Mutations in a minibinder against a DUF1285 domain-containing protein

The target is a DUF1285 domain-containing protein from an unclassified Desulfotomaculum.

Target sequence: MVSILRIDKEGTWYADYNPIIHRKISMLFAENLQKDENGGFLVCLGNESMPVEVEETPFVAAEVVPEDGTLRVLLADGRDIELPDGPVNLVGDVPYITLKWPDDTRLSRSAWWSLTNYFEEADDPEKVICGQKTWPIIRKKDLAEK

Starting binder sequence: QIKLEKSEEEIQKEVYEFIYERLEKHGDDATNEDFKEILRIARKHFKEKGYKISANELMFQLAAAANDIQ

Here is the predicted structure of the unmutated complex.
């Protein structure tokens, strides 16, 4: 039986039951993740493609750290990116951001905790502020589709 | 040499070893393009040997070999 790629709820990639621990491979797979017409996920590398089972979100922010007036997101797959433009969406108590598809990235508790240091000074903060950039904090009933 | 067809496990081992050897040559310096090239070369090599190998198998063996080199 051929292997099945899977992303668990913490953003860890698996080949069957074996976690992919090599950072460059998890980054390769994550960077080449595509969504099909039916909302399923695929890894596409050249002429090779295979489906990926995604438990919750295809990406997970493991940490958020400051750097030179910016905020960096350390993804569970190994990538280090700038916090993308757009809102931080709260569905219940769970925060999400958007990398490629709407609300495709859940923030870990640690990442969320770090982000709270950059909330506007207010009783009920409605935005994250770092340097000259702001990101709205939006409470939603359901995850966005776009 | 006997006329037995290779098992799926024997083919998987050949694929694993082929990929492992090429990854090992790069050490810690392998790039995304190196990984893609290794997959392309592996696909070509085993197609020429008449092996039918799925994309799933190639990507699985890449991940497995990379884990073992770590």
């Amino acid at each position: 039986m051929v292997s099945i790629l899977r992303i668990d709820k913490e953003g860890t990639w698996y080949a069957d039951y074996n976690p992919i621990i090599h950072r460059k491979i998890s980054m390769l797979f994550a960077e080449n993740l595509q969504k099909d017409e039916n909302g399923g996920f695929l890894v596409c590398l050249g002429n090779e493609s295979m489906p990926v089972e995604v438990e919750e979100t295809p990406f997970v922010a493991a940490e958020v750290v400051p750097e030179d007036g910016t905020l960096r997101v350390l993804l569970a797959d190994g990538r280090d990116i700038e916090l993308p433009d757009g809102p931080v969406n709260l569905v219940g108590d769970v925060p999400y951001i958007t990398l490629k598809w709407p609300d495709d990235t859940r923030l870990s508790r640690s990442a969320w905790w770090s982000l709270t240091n950059y909330f506007e000074e207010a009783d009920d903060p409605e935005k994250v502020i770092c340097g000259q950039k702001t990101w709205p904090i939006i409470r939603k009933k359901d995850l966005a589709e776009k | 040499q006997i006329k037995l067809e290779k098992s799926e496990e024997e083919i998987q081992k050949e694929v694993y070893e082929f990929i492992y050897e090429r990854l090992e040559k790069h050490g810690d310096d392998a790039t995304n393009e190196d990984f893609k090239e290794i997959l392309r070369i592996a696909r070509k090599h085993f197609k020429e040997k008449g092996y039918k190998i799925s994309a799933n198998e190639l990507m699985f063996q890449l991940a497995a070999a990379a884990n073992d080199i770590q």

All structures and effects on binding described here are computed predictions, and none comes from a laboratory measurement.

1. The starting binder is the first baseline. K36D replaces its Lys36, in helix 2, which only grazes target Leu28, Asn32 and Leu45. Would this mutant be a poorer binder? Prediction: Yes, a far poorer one. It cannot be placed on the target with confidence. Aspartate probably brings its charge too close to the two leucines, whereas lysine can offer them a hydrocarbon stem and turn its charge away.

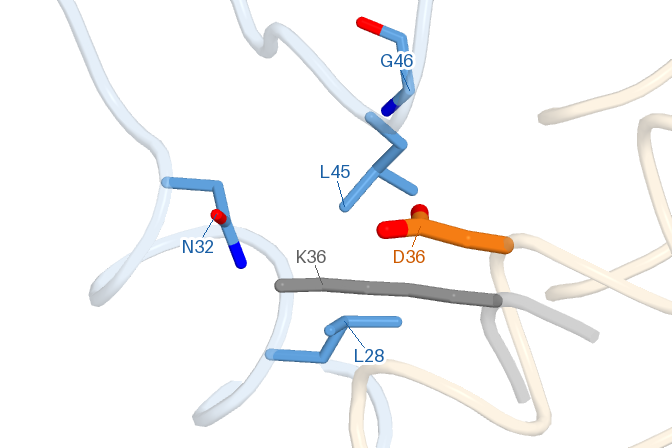
K36D, with the old side chain in gray, the new one in orange, and target Leu28, Asn32, Leu45 and Gly46 in blue. These views use one predicted model apiece and draw its polar contacts as dashes; the text goes by what most predictions agree on, which may be fewer bonds.

2. Binder Leu62, in helix 3, rests against target Ile25. How does L62E alter recognition of the target? Prediction: Recognition worsens greatly. No reliable bound arrangement emerges, likely because a hydrophobic contact gives way to a charge that is costly to bury.

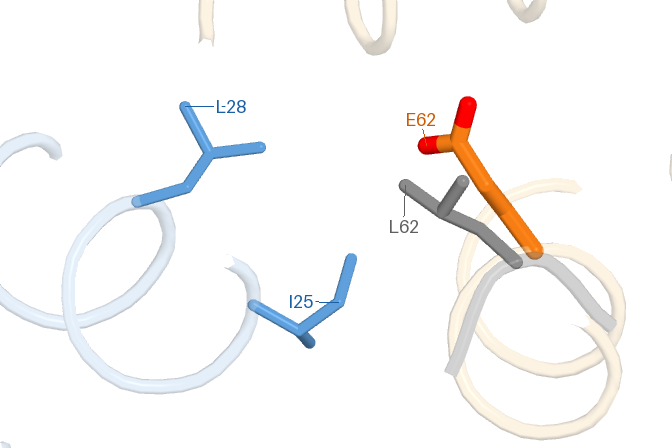
L62E with target Ile25 and Leu28.

3. Gln70, the binder's last residue, lies against target His22. In what direction, if any, would Q70N move binding? Prediction: It stays about where it is. The shorter asparagine only brushes His22, suggesting that close contact here adds little.

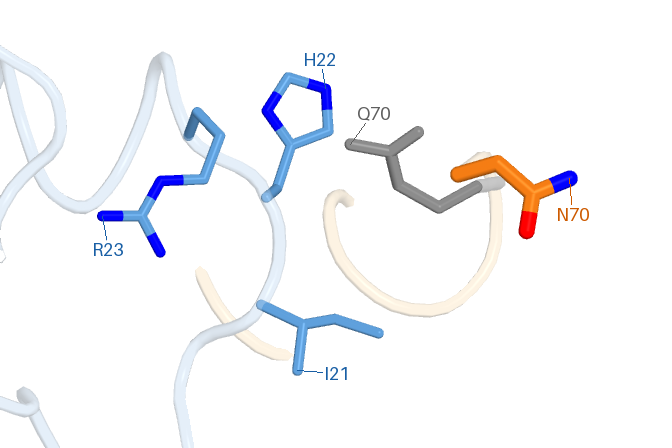
Q70N with target Ile21, His22 and Arg23.

4. K36I replaces the binder lysine that skims target Leu28, Asn32 and Leu45. Is binding tighter or looser afterwards? Prediction: Tighter. Ile36 settles against both leucines, and its branched, nonpolar side chain probably suits this greasy patch better than lysine does. This mutant becomes the baseline.

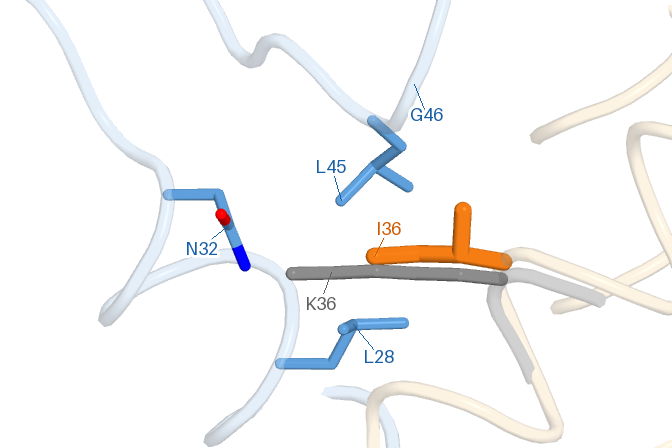
K36I with target Leu28, Asn32, Leu45 and Gly46.

5. Binder Glu8, in helix 1, just reaches target Met1. Does E8M affect binding? Prediction: It doesn't appear to. The new methionine makes no lasting contact with the target, so the position seems peripheral. The baseline still carries K36I alone.

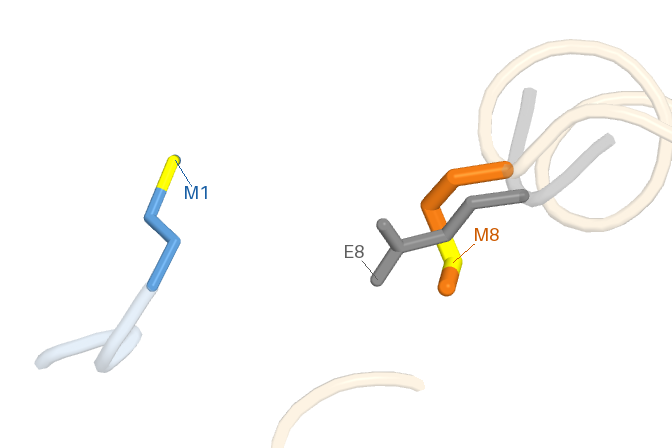
E8M with target Met1.

6. Binder Asn32, in helix 2, leans on target Leu28 and hydrogen-bonds to target Glu31. What is the expected effect of N32D? Prediction: Essentially none. Asp32 keeps the Leu28 contact but sits near the like charge of Glu31, and binder Met59 loses touch with target Val43. Water may screen the repulsion, and the hydrogen bond seems dispensable.

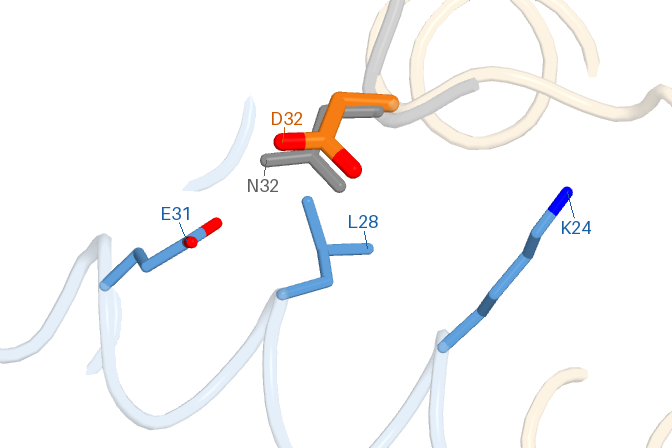
Binder mutation N32D with target Lys24, Leu28 and Glu31.

7. Binder Met59, in helix 3, nestles among the target's strand residues Val43, Leu45, Glu48, Ser49 and Met50. Suppose M59K were present: would the binder be poorer? Prediction: Yes, much poorer. The complex has no dependable modelled structure. Even with Glu48 nearby, burying a positive charge among mostly nonpolar side chains probably costs too much.

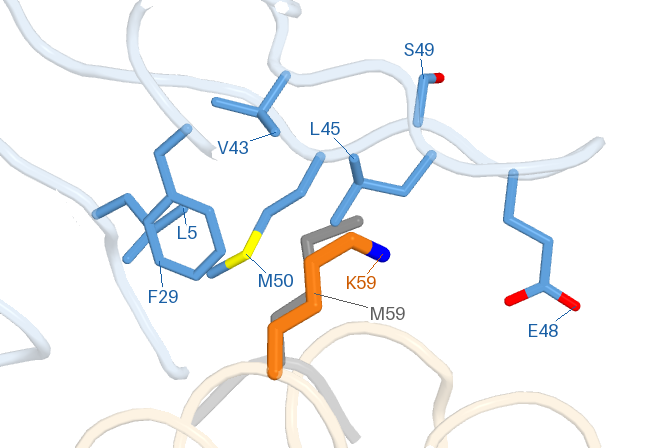
M59K with target Leu5, Phe29, Val43, Leu45, Glu48, Ser49 and Met50.

8. The baseline's Ile36 touches target Leu28 and Leu45. How does I36M change recognition? Prediction: Recognition worsens sharply. Met36 retains only Leu45. Binder Leu39 also loses that leucine, while binder Leu58 and Met59 lose their packing against target Glu48. Hydrophobicity alone seems insufficient here, and the longer, unbranched chain may disturb how its neighbours sit.

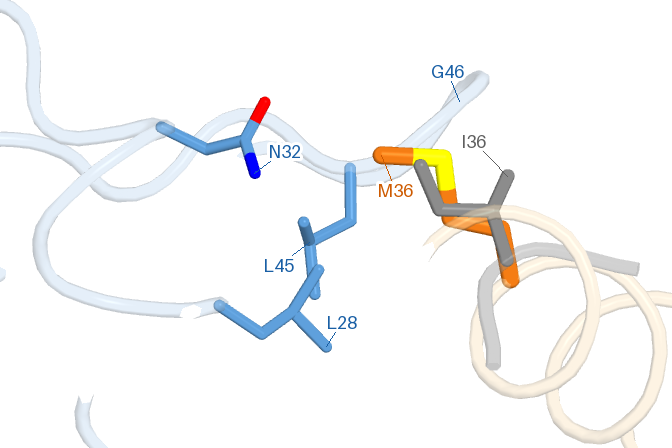
I36M with target Leu28, Asn32, Leu45 and Gly46.

9. Binder Asn56, in helix 3, contacts target Met50. Which way, if any, would N56D move binding? Prediction: It stays roughly level. Asp56 still meets Met50. Binder Asn67 gains contact with target Ile20, while binder Met59 loses target Val43 and binder Phe60 loses target Ile4 and Leu5. The site may be exposed enough to accept a charge.

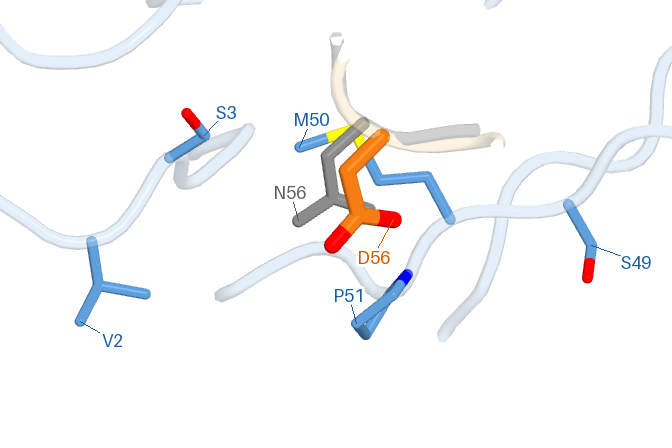
N56D with target Val2, Ser3, Ser49, Met50 and Pro51.

10. Binder Ala55, early in helix 3, sits against target Glu48. Tighter or looser binding after A55P? Prediction: Neither, really. Pro55 keeps that contact, although binder Phe60 parts from target Ile4, Leu5 and Met50. Proline is often accepted in a helix's first turn, which may explain the tolerance.

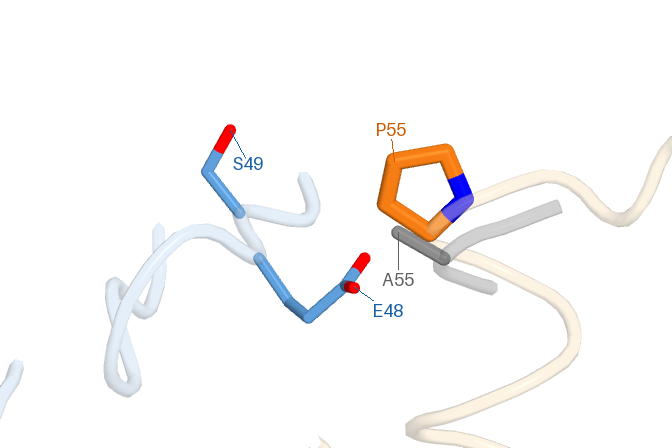
A55P with target Glu48 and Ser49.

11. Binder Ala30, in the loop before helix 2, hydrogen-bonds through its backbone to target Lys24. Does A30L affect binding? Prediction: It seems to, and binding weakens. Leu30 makes the same bond, so the contacts do not explain the loss.

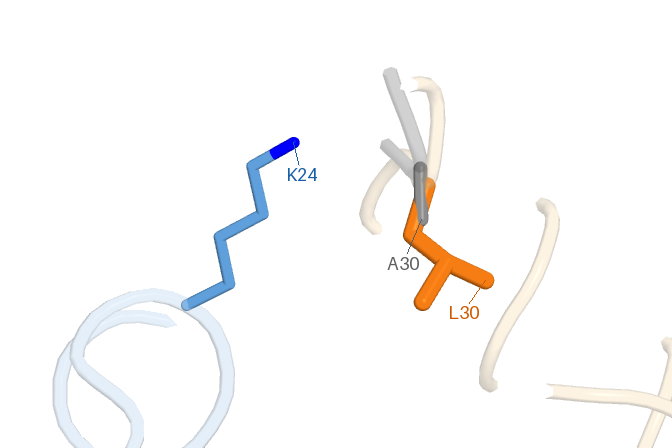
A30L with target Lys24.

12. M59I replaces the binder methionine lying against target Val43, Leu45, Glu48, Ser49 and Met50. What effect should be expected? Prediction: Enhanced binding. Ile59 keeps those partners and adds target Phe29. Binder Ala63 also reaches Phe29 and binder Asn67 meets target Ile20, though binder Phe60 loses target Ile4, Leu5 and Met50. The compact, branched side chain may seat helix 3 more snugly. The baseline now carries K36I and M59I.

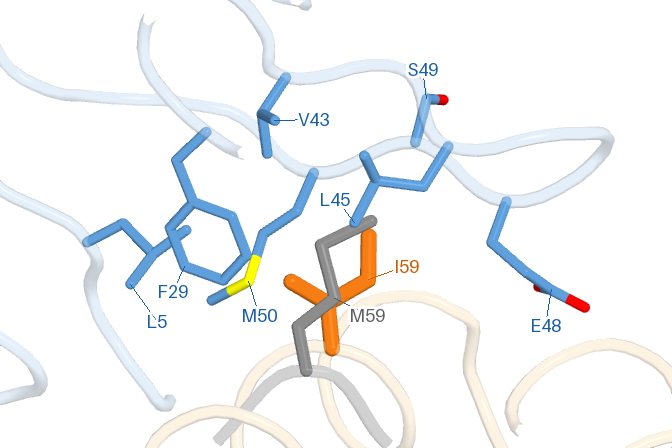
M59I with target Leu5, Phe29, Val43, Leu45, Glu48, Ser49 and Met50.

13. Binder Arg43, in helix 2, forms a salt bridge with target Glu48. Would R43Q make a poorer binder? Prediction: Yes, a poorer one. Gln43 hardly reaches Glu48, and binder Asn67 no longer packs against target Ile21. Glutamine is shorter and neutral, so the missing charge pair is the likely cause.

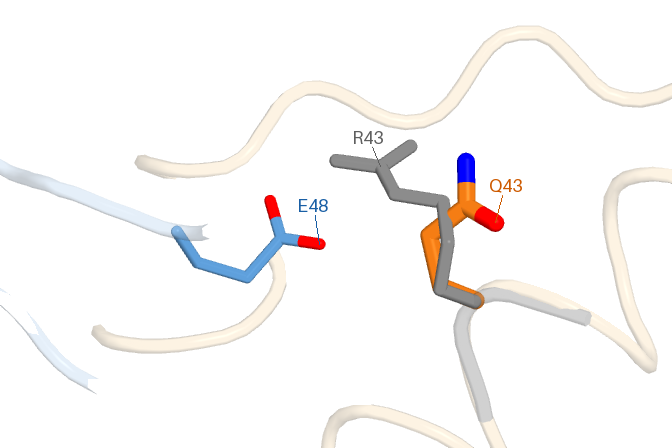
R43Q with target Glu48.

14. Binder Ala63, in helix 3, fits against target Ile20 and Phe29. How does A63E alter recognition? Prediction: Recognition becomes far worse. Glu63 keeps Ile20 and hydrogen-bonds to the backbone of target Ile21 and His22, but loses Phe29. Binder Ile59 loses target Val43, and binder Asn67 gives up both target Ile20 and its bond to the target's Pro19 backbone. The new bonds apparently cannot repay crowding a large, charged group into a small hydrophobic space.

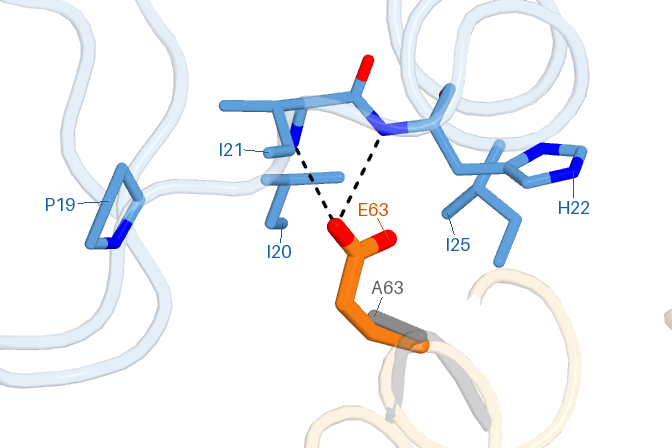
A63E with target Pro19, Ile20, Ile21, His22 and Ile25, with the old binder overlaid on the new pose.

15. Binder Leu58, in helix 3, lies along target Glu48. In what direction, if any, would L58A move binding? Prediction: Steeply downward. Ala58 has no stable contact with the target, and added packing between binder Arg43 and Glu48 does not compensate. Leucine's bulk probably covers the glutamate's hydrocarbon stem and may also brace the binder's own helices.

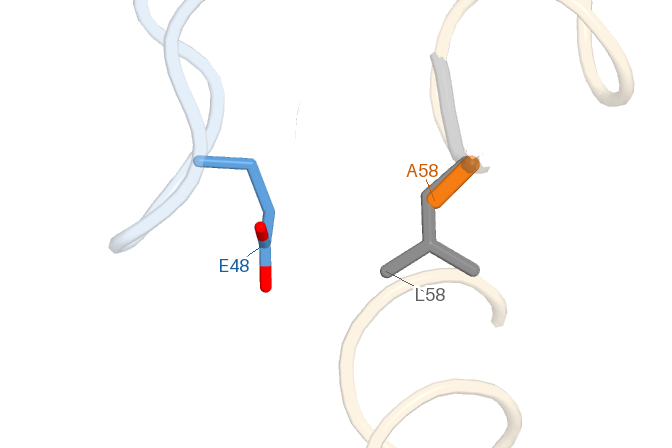
L58A with target Glu48.

16. Binder Asp28, a loop residue, uses its backbone to hydrogen-bond to target Lys24. Tighter or looser binding after D28E? Prediction: Neither, to any clear degree. Glu28 preserves the bond and the charge, and a backbone interaction presumably depends little on this extra length.

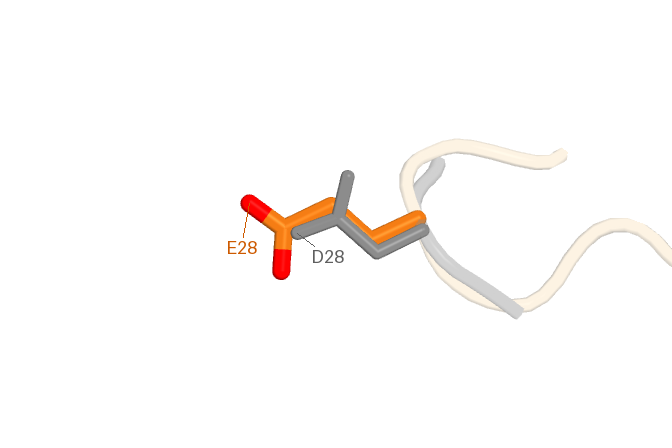
Close-up of D28E, with no target residue near enough to draw.

17. Binder Lys49, in helix 2, has no persistent contact with the target. Does K49N influence binding? Prediction: Apparently not. Asn49 finds no partner either, as fits a position outside the interface.

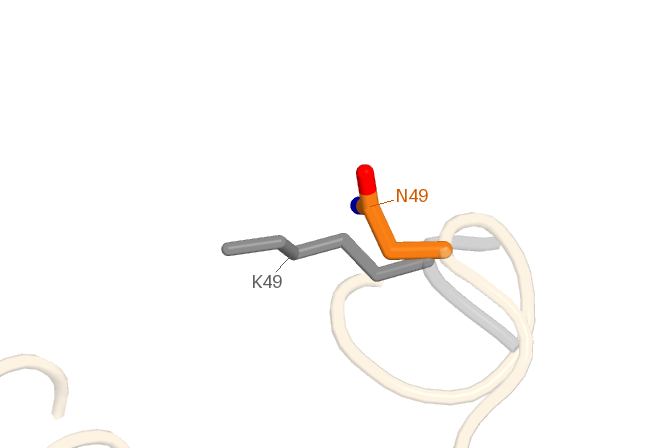
Close-up of K49N, with no target residue near enough to draw.

18. Q70Y replaces the binder's terminal glutamine, which rests on target His22. What is the expected effect? Prediction: Diminished binding. Tyr70 still touches His22, but binder Ile59 loses target Val43. The bulky ring may shift the binder, although the contacts do not settle this, since other mutants lose Val43 at no predicted cost.

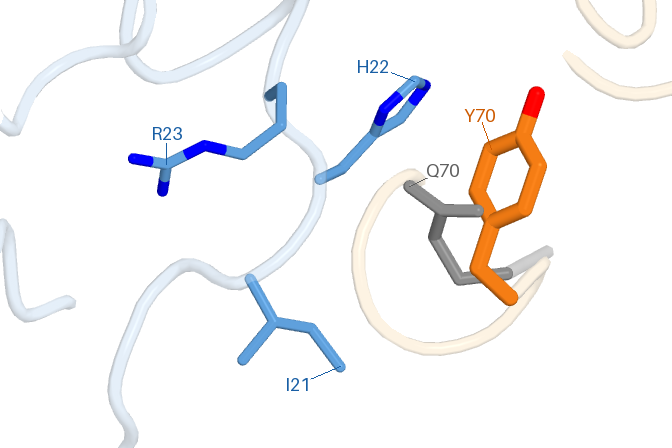
Q70Y with target Ile21, His22 and Arg23.

19. Binder Asn56 lies against target Met50. Suppose N56S were present: would binding be poorer? Prediction: No, about as good as before. Ser56 maintains the contact. Like the aspartate mutant, this suggests that several small polar side chains serve here.

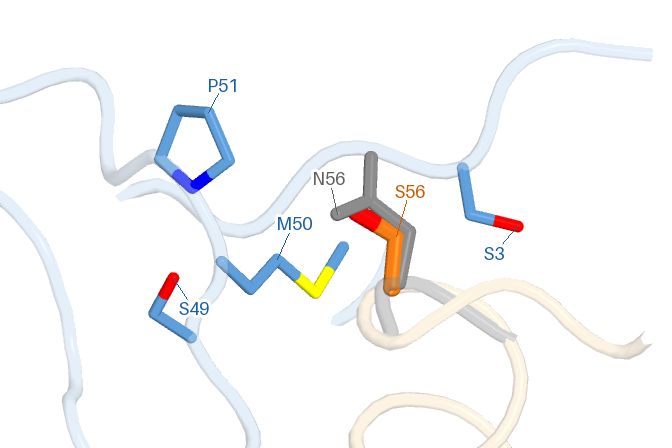
N56S with target Ser3, Ser49, Met50 and Pro51.

The best design overall carries K36I and M59I. It is predicted to bind far better than the starting binder, and its interface is modelled with confidence.

Final binder sequence: QIKLEKSEEEIQKEVYEFIYERLEKHGDDATNEDFIEILRIARKHFKEKGYKISANELIFQLAAAANDIQ

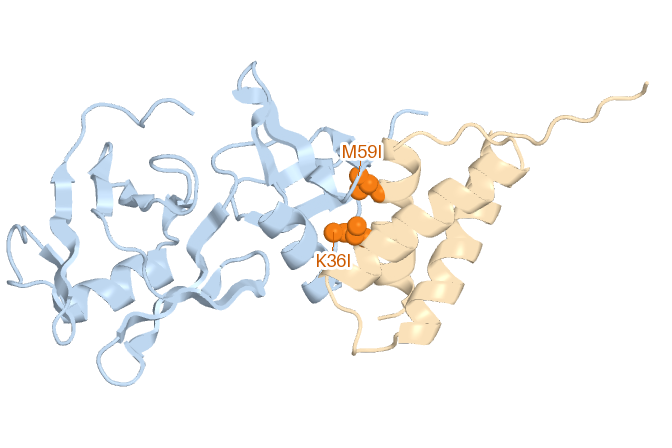
The final complex, with the target in pale blue, the binder in pale orange, and the side chains changed by K36I and M59I as orange spheres.

The predictions favor a binder whose helices 2 and 3 present a closely fitted hydrophobic face to target Ile25, Leu28, Phe29, Val43, Leu45 and Met50. Isoleucine is the best residue tried at binder positions 36 and 59, and its advantage over methionine at both suggests that shape matters as well as hydrophobicity. In the final model, Ile36 packs against target Leu45, while Ile59 spans the target's strands and Phe29. Around them, the predictions favor keeping leucine at binder positions 58 and 62, a small alanine at 63, and arginine at 43 to pair with target Glu48.

Binder Phe35 lies on the target's helix, Phe60 touches target Ser3, Ala15 and Asp16, and Asn67 bonds to the target's loop backbone, but no mutant tests these three. The binder's backbone at 28 and 30 holds target Lys24, and binder positions 8, 28, 32, 49, 55 and 56 accept the replacements tried. The predictions weigh most heavily against aspartate or methionine at 36, lysine at 59, glutamate at 62 or 63, and trimming 58 to alanine. Less severely, they disfavor a neutral glutamine at 43 and the added bulk of leucine at 30 or tyrosine at 70.